# Substitutions in a nanobody against purine nucleoside phosphorylase

The target was purine nucleoside phosphorylase from an unclassified Helicobacter.

Target sequence: MFKNSKDLKLFKNECVDFTVSDASLDTSSEEERESVLKLFGDRKLYSLKQVHGDKILDTKDMKKDEVYEADGIYSSDPKVVSLIRMADCSGVLLYAKDIKAYTVVHAGRVGALKGIVSKAINLLVAKGAKKEALLAYITPHIRWCNYEVGSEIYEKASEFCKVINSKFYFDLEACIRKQLEVLEANHIYYEQADTFSSENLFSYRRDKTTKRFGIFCAIRS

Starting nanobody, numbered sequentially along the chain: QVQLVESGGGLVQPGGSLRLSCAASGFTVSDRGMYWVRQAPGKGPEWLSHMNSSGSFIKYTDSVKGRFTISRDNAKNTLYLQMNSLKPDDTAVYYCVADDLYNDDDDYWGQGTQVTVSS

This is the structural model for those sequences.
């Protein structure tokens, strides 16, 4: 395990539980992820076919025997555990303590540029949350110094790029931070680990692996 | 247009060595992350080694670490894989791959070169 919500001051007394896995298991494998799911009891797992979009689904609208193409999950149901999988893209958990609900989203370059994090905030507000009651956790992701992109990306998203020696680097975290500016700064926890340089985390850019680590999220009572 | 052409494959005895070459055209080899990948008969691709664009990061999968060495010659625009202590299990088609900096799903692949390790 890379992280548990119980080890974080920001989350340890809140009615949200989350676990971030590491490279010891592939969360894309139903068999391998069972050891993490045991930590969540008999809750029903919700996961997605992630497509780097900006679509967020409410678990109440999802059927257990269907595959959904989306990049975010909203839930307030304590009988649910939600999974977002990553290898360089970030998971972003937003917990609304005033309504006891969360969104957890897959924020890669494309989804973050489409504003999926802002969309997740707006969804929680539409459900009745106040922005002041939002807490955020940002999973490990690829850091800008290891995320080289082409000039076409720079031309479209230059405010989130760095230029060094005529090469362009995308700062995924900067894009996420921009969308989180509406939250209280001390309500946000950013993991500092770079998936590219952390051998205990999966990285697509490093290894071209199909394996994924994940964030598992649930509400208590 | 990006092209990658592998060469240097062939038949070699166990314990032998080969050096594979990957000639790049349509881009400069130091402008992209570069990889070596192999595919044995009836198996999926195995990603063996990665060199980032600056050359400051190099990684090998465990099955080849200590035996294989990735390198490049920027003046010749060529990537290399030095393969030592070859084993029958190294028999595969070897591909050179370049990152697509625009779309992560569209890496550029060479045609491959056959390596056969057999007595």
């Amino acid at each position: 395990m890379f992280k548990n919500s119980k080890d974080l001051k920001l989350f340890k007394n809140e009615c949200v539980d989350f676990t971030v896995s590491d490279a010891s298991l592939d969360t894309s494998s139903e068999e391998e992820r069972e050891s993490v799911l045991k930590l969540f009891g008999d809750r029903k797992l919700y996961s997605l076919k992630q497509v780097h979009g900006d679509k967020i689904l409410d678990t109440k609208d999802m059927k257990k025997d269907e595959v959904y193409e989306a990049d975010g999950i909203y839930s307030s149901d304590p009988k649910v555990v939600s999974l977002i999988r990553m290898a360089d893209c970030s998971g972003v958990l937003l917990y609304a303590k005033d309504i006891k609900a969360y969104t957890v989203v897959h924020a890669g370059r494309v989804g973050a540029l489409k504003g999926i994090v802002s969309k997740a905030i707006n969804l929680l507000v539409a459900k009745g949350a106040k922005k002041e009651a939002l807490l955020a956790y940002i999973t490990p992701h690829i850091r800008w110094c290891n995320y080289e992109v082409g000039s076409e990306i720079y031309e479209k998203a230059s405010e989130f790029c760095k230029v060094i020696n005529s090469k362009f680097y995308f700062d995924l975290e900067a894009c996420i931070r921009k969308q989180l500016e509406v939250l209280e700064a001390n309500h946000i926890y950013y993991e500092q680990a770079d998936t590219f340089s952390s051998e205990n985390l999966f990285s697509y850019r490093r290894d071209k692996t199909t394996k994924r680590f994940g964030i598992f999220c649930a509400i208590r009572s | 247009q990006v092209q990658l052409v592998e060469s240097g494959g062939g038949l070699v005895q166990p314990g032998g060595s080969l050096r594979l070459s990957c000639a790049a055209s349509g881009f400069t080899v130091s402008d992209r992350g570069m990889y070596w990948v192999r595919q044995a008969p009836g198996k999926g691709p195995e990603w063996l080694s990665h060199m980032n664009s600056s050359g400051s990061f190099i990684k090998y999968t465990d099955s080849v670490k200590g035996r294989f060495t990735i390198s490049r010659d920027n003046a010749k625009n060529t990537l290399y894989l030095q393969m030592n202590s070859l084993k029958p299990d190294d028999t595969a088609v070897y591909y050179c791959v370049a990152d697509d900096l625009y779309n992560d799903d569209d890496d550029y692949w060479g045609q491959g070169t056959q390596v056969t390790v057999s007595s």

Nothing was measured at the bench: all structures and effects on binding were computed predictions.

## Asp31Ser, Leu101Ile and Asp107Lys

Between the starting design, which served as the first template, and the Asp31Ser/Leu101Ile/Asp107Lys mutant, the better predicted binder was by far the template. Its Asp31 and Asp107 formed salt bridges with target Lys167 and Lys208, respectively, while Leu101 lay along target residues Glu148 to Gly150. The mutant could not be placed reliably. Repulsion between the new lysine and Lys208 was plausible, although no substitution was isolated.

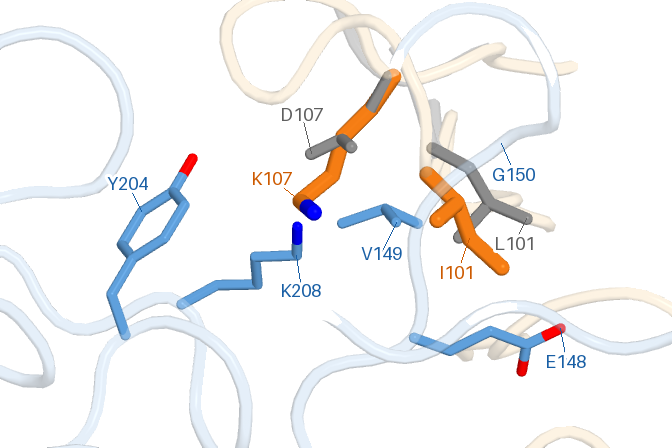
Leu101Ile and Asp107Lys are overlaid on the template's pose near target Glu148, Val149 and Lys208, with old side chains gray, new ones orange and target residues blue. The close-ups each come from a single predicted structure, whose polar contacts are dashed; a bond that most other predictions lack is treated as absent in the text.

## Phe57Val, Lys59Thr and Asp107Gln

The verdict on Phe57Val, Lys59Thr and Asp107Gln was much poorer predicted binding. In the template's CDR2, Phe57 rested against target Phe196 and Arg206, and Lys59 paired with target Asp207 despite the nearby positive Arg206. No dependable complex emerged. Shorter side chains probably sacrificed packing, while neutral ones could not keep the salt bridges to Asp207 and Lys208.

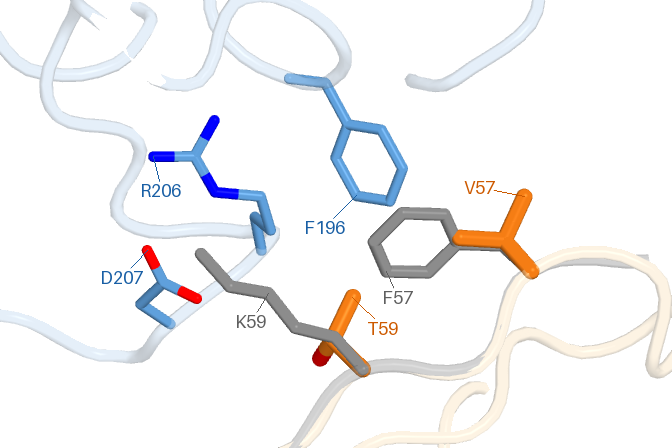
Lys59Thr and Phe57Val are superimposed on the template's pose beside target Phe196, Arg206 and Asp207.

## Ser53Lys

As a result of Ser53Lys, predicted affinity fell sharply. Ser53, in CDR2, had hydrogen-bonded to target Glu148. Lysine might seem a natural partner for that acid, yet the mutant found no convincing orientation. The site may have lacked room for a long side chain.

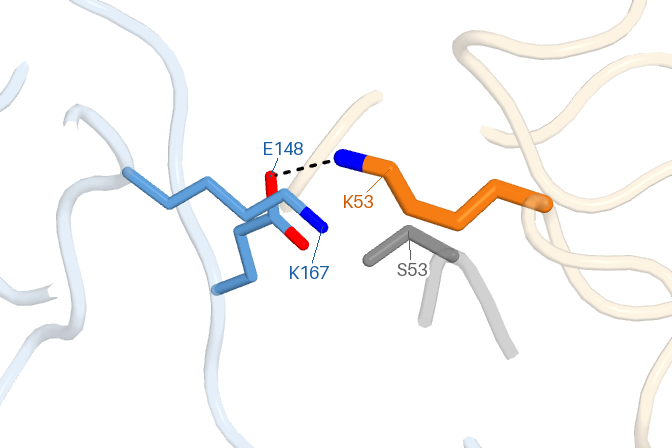
Ser53Lys is shown with target Glu148 and Lys167.

## Phe57Glu and Tyr102His

Of the template and the Phe57Glu/Tyr102His mutant, the template was expected to bind far better. Its Phe57 met target Phe196 and Arg206, and its Tyr102 leaned on target Glu152. The mutant's placement was uncertain. Glutamate was probably a poor replacement for a ring beside Phe196, but the histidine's contribution could not be separated.

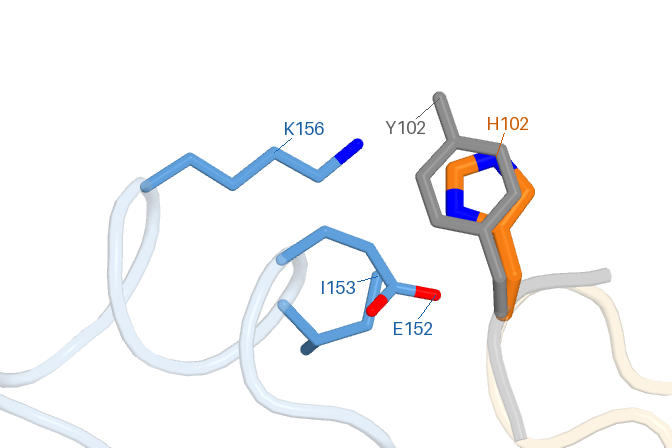
Tyr102His appears beside target Glu152, Ile153 and Lys156.

## Asp105Tyr, Asp106Glu and Asp107Gln

The net result of Asp105Tyr, Asp106Glu and Asp107Gln, all in CDR3, was improved predicted binding. Asp105 had made no lasting contact, whereas tyrosine packed against target His52 and Tyr204. Gln107 gave up the salt bridge to target Lys208 but lay against that lysine and hydrogen-bonded to Tyr204. Position 106 had no steady partner before or after.

Elsewhere, binder Tyr35 gained a hydrogen bond to Lys208, Ser53 and Asp104 gained packing, and Asp31 lost its salt bridge. Aromatic contact offered a likely, though unisolated, explanation for the gain. This mutant became the template.

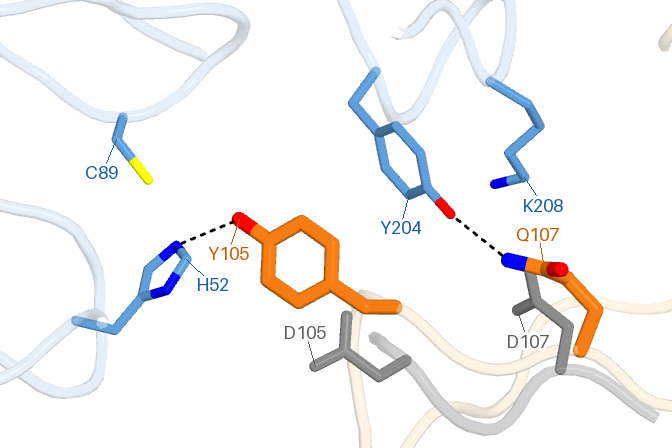
Asp107Gln and Asp105Tyr are shown with target His52, Tyr204 and Lys208.

## Ser30Phe, Tyr102Ile and Tyr105Ser

With Ser30Phe, Tyr102Ile and Tyr105Ser, computed affinity dropped steeply. The backbone of Ser30 had bonded to target Lys167, Tyr102 had touched target Glu152 and Ile153, and Tyr105 had covered target His52 and Tyr204. Losing both rings may have cost packing, but there was no trustworthy structure to show it.

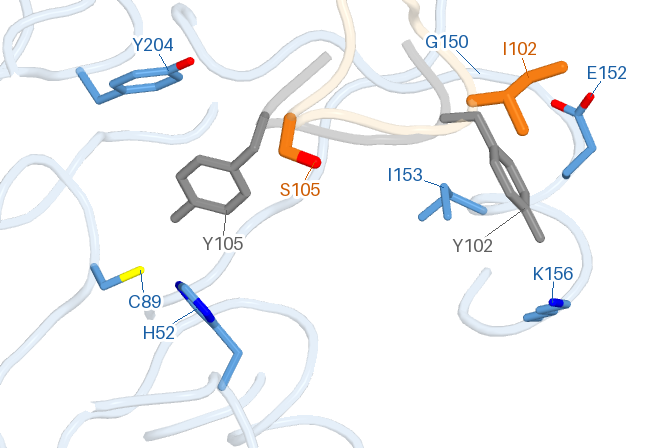
Tyr102Ile and Tyr105Ser are overlaid on the template's pose near target His52, Glu152, Ile153 and Tyr204.

## Asp104Trp

Between the template and the Asp104Trp mutant, the prediction strongly favored the template. Asp104 formed salt bridges with target Arg109 and Arg205 and a hydrogen bond with target Tyr147. Tryptophan instead packed against target Asp88, Tyr147, Tyr204 and Arg205, while binder Gln107 lost its packing on target Lys208. Bulk apparently could not replace a negative charge beside two arginines.

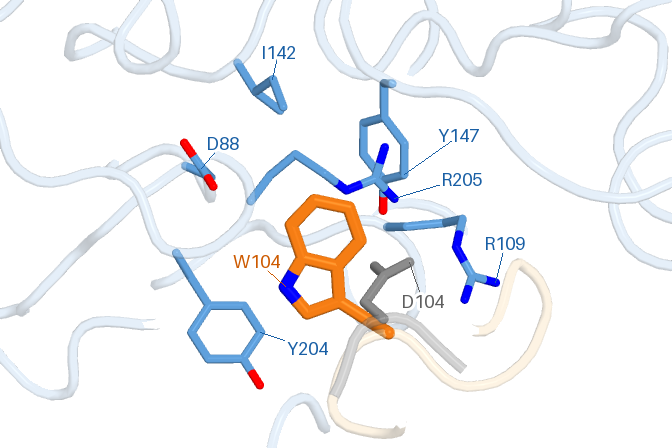
Asp104Trp is shown among target Asp88, Arg109, Tyr147, Tyr204 and Arg205.

## Tyr105Pro

For Tyr105Pro, the outcome was much weaker modelled binding. The substitution removed the aromatic ring that met target His52 and Tyr204, and no binding mode was well defined. Because proline also restricts the backbone, distortion of CDR3 may have contributed.

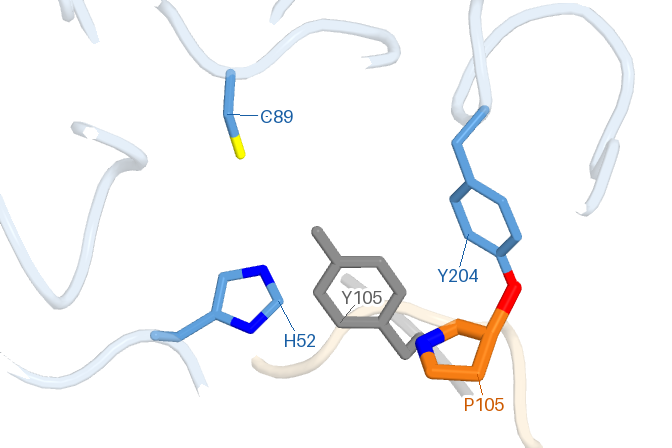
Tyr105Pro appears beside target His52, Cys89 and Tyr204.

## Ser53Val and Phe57Ile

Following Ser53Val and Phe57Ile, expected affinity decreased greatly. Valine lacked the hydroxyl that had bonded to target Glu148, and isoleucine lacked the flat face presented to target Phe196 and Arg206. Either loss might have explained why the mutant had no credible fit.

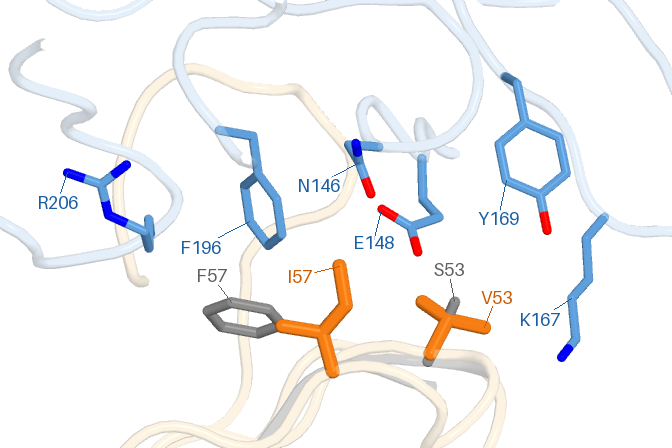
Ser53Val and Phe57Ile are laid onto the template's pose near target Glu148, Lys167, Phe196 and Arg206.

## Tyr35Ser and Tyr105Ser

Of the Tyr35Ser/Tyr105Ser mutant and the template, the stronger predicted binder was the template, by a wide margin. Its Tyr35, in CDR1, hydrogen-bonded to target Lys208 and the backbone of target Arg205. Serine kept a hydroxyl but probably lacked the reach, and Tyr105's packing ring was removed too. The mutant's own contacts remained unresolved.

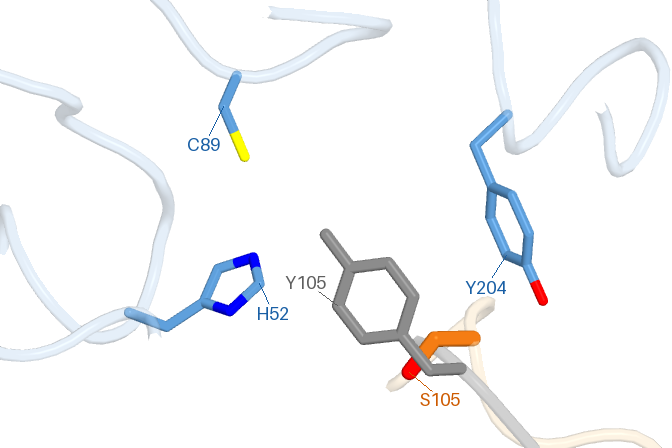
Tyr105Ser is superimposed on the template's pose beside target His52, Cys89 and Tyr204.

## Asp99Glu, Tyr105Glu and Gln107Asp

On balance, Asp99Glu, Tyr105Glu and Gln107Asp left predicted binding about the same. Glu105 only grazed target His52 and Tyr204, but Asp107 regained its salt bridge to target Lys208, and position 99 switched from that lysine to target Arg205. Binder His50 gained a hydrogen bond to the Arg205 backbone, although it, Tyr35 and Ser53 each lost a contact. Charge pairing may have offset the lost packing. The template was retained.

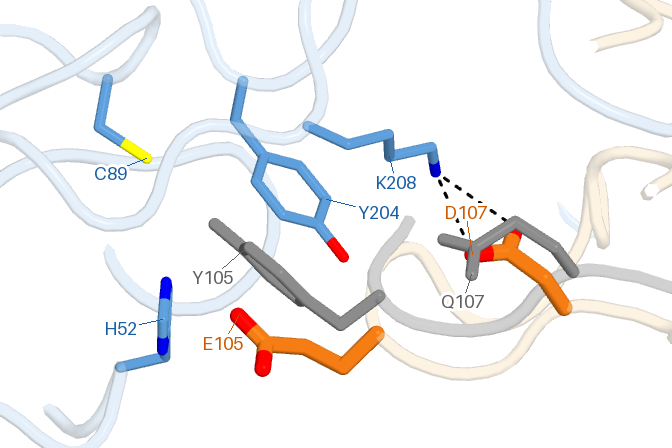
Tyr105Glu and Gln107Asp are shown with target His52, Tyr204 and Lys208.

## Thr28Ala and Asp99Glu

As a result of Thr28Ala and Asp99Glu, predicted affinity increased. Asp99, in CDR3, had paired only with target Lys208. Glutamate, one methylene longer, bridged both Lys208 and target Arg205 and packed against the arginine. Binder Tyr35 lost its hydrogen bond to Lys208, and Ser53 its packing on target Glu148. Position 28 made no persistent contact in either form, so Glu99 was the likelier cause, though it was not tested alone. Both substitutions entered the template.

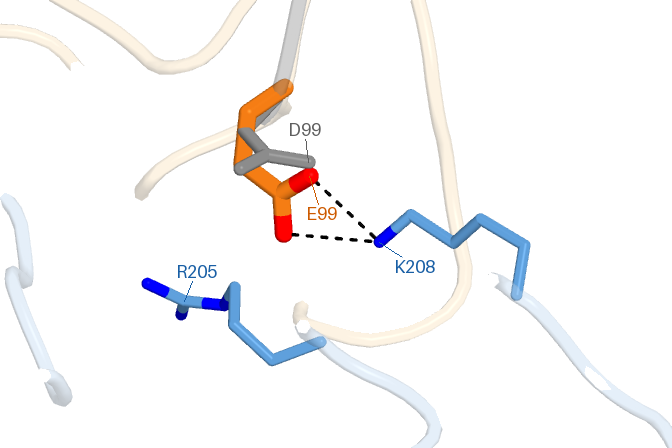
Asp99Glu appears with target Arg205 and Lys208.

## Tyr102Phe

When the Tyr102Phe mutant was set against the template, the template was much the better modelled binder. Tyrosine had rested on target Glu152, and phenylalanine touched both Glu152 and Ile153. These contacts did not explain the loss, although a wholly nonpolar side chain may have been ill suited to lie beside the glutamate.

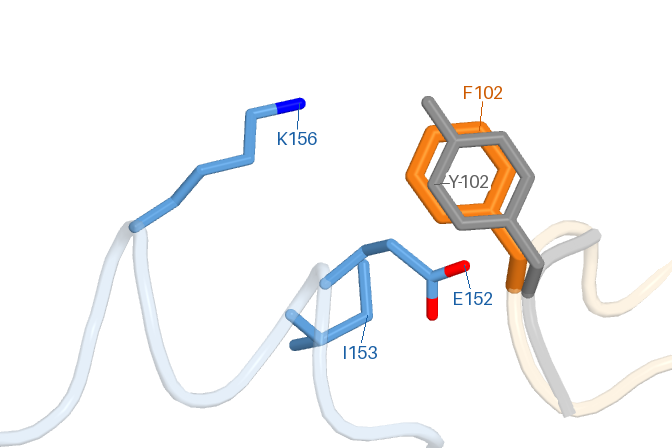
Tyr102Phe is shown beside target Glu152, Ile153 and Lys156.

## Ser53Glu

The verdict on Ser53Glu was far poorer computed binding. In this template, serine hydrogen-bonded to target Glu148 and Lys167. Glutamate formed a salt bridge with target Arg205, but the nanobody shifted. Binder Ser30, Tyr35 and His50 lost contacts, while Asp31 gained bonds to target Ser151 but approached the like-charged Glu152. As with lysine, a longer side chain seemed incompatible with the original fit.

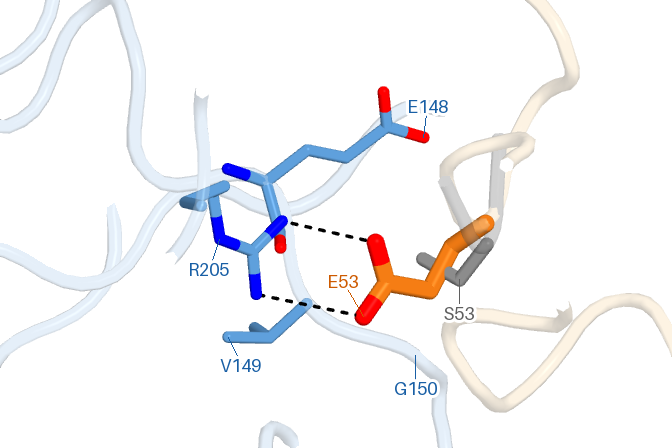
Ser53Glu is shown near target Glu148, Val149 and Arg205, with the template laid onto the mutant's pose.

## Glu99Asp and Tyr105Asp

With Glu99Asp and Tyr105Asp, predicted affinity declined severely. Glu99 had reached target Arg205 and Lys208, and Tyr105 had packed against target Tyr204 and His52, also hydrogen-bonding to the latter. The mutant could not be positioned with confidence. Earlier templates had tolerated Asp99, which cast suspicion on Asp105 or on the combination.

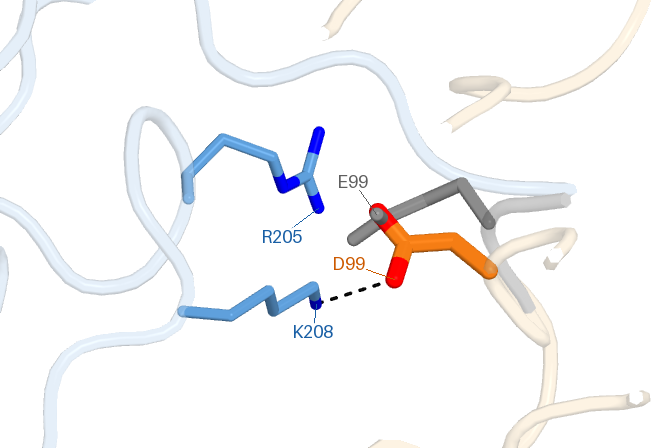
Glu99Asp appears beside target Arg205 and Lys208.

## Tyr102Asn

Of the template and the Tyr102Asn mutant, the better predicted binder was the mutant. Asparagine kept the contact with target Glu152, added packing on target Gly150 and hydrogen-bonded to the Glu152 backbone. Binder Tyr35 regained its bond to target Lys208, while Glu99 lost packing on target Arg205 but kept its salt bridges. A short amide apparently engaged the target's main chain in a way that neither tyrosine nor phenylalanine had. The substitution was kept.

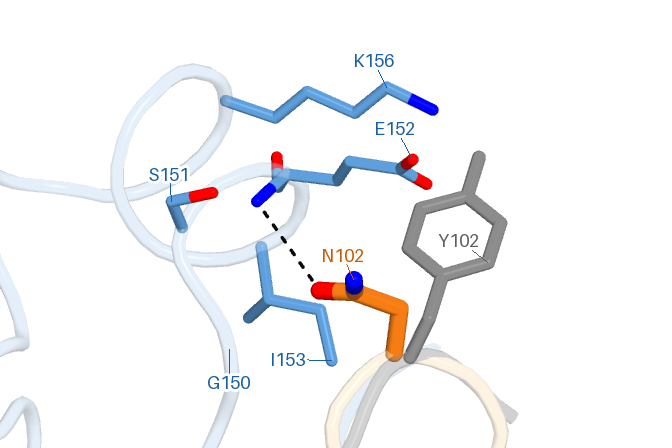
Tyr102Asn is shown with target Gly150, Ser151, Glu152 and Ile153.

## The final design and the target's preferences

The best design combined Thr28Ala, Asp99Glu, Tyr102Asn, Asp105Tyr, Asp106Glu and Asp107Gln. It was predicted to bind far better than the starting nanobody, through a confidently modelled interface.

Final sequence: QVQLVESGGGLVQPGGSLRLSCAASGFAVSDRGMYWVRQAPGKGPEWLSHMNSSGSFIKYTDSVKGRFTISRDNAKNTLYLQMNSLKPDDTAVYYCVAEDLNNDYEQYWGQGTQVTVSS

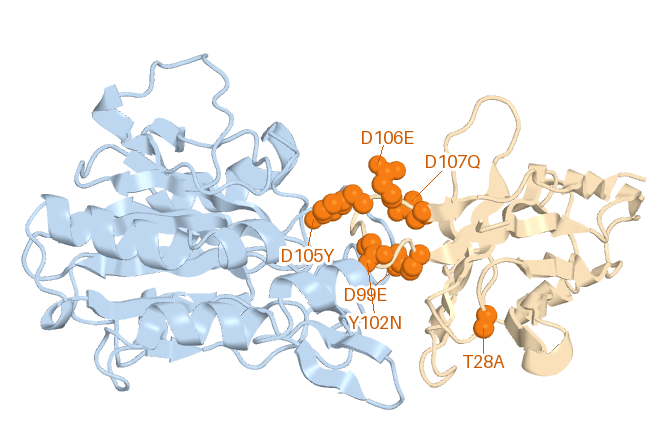
The whole final complex has the target pale blue and the binder pale orange, with side chains that differ from the start as orange spheres.

The predictions favored acids where the binder faced basic target residues: Glu99 at Arg205 and Lys208, and Asp104 at Arg109 and Arg205. They favored rings at the target's aromatic patches, with Phe57 against Phe196 and Tyr105 against His52 and Tyr204, although Glu105 was tolerated in one combination. Small polar side chains suited binder positions 53 and 102, and position 107 accepted glutamine or aspartate. Binder Ser30, Tyr35, Trp47, His50, Lys59 and Leu101 completed the interface, but none was varied alone.

The predictions argued against long charged side chains at binder position 53, phenylalanine at 102, tryptophan at 104 and proline at 105. Every mutant lacking Phe57 or Tyr35 also fared badly, though each carried other substitutions.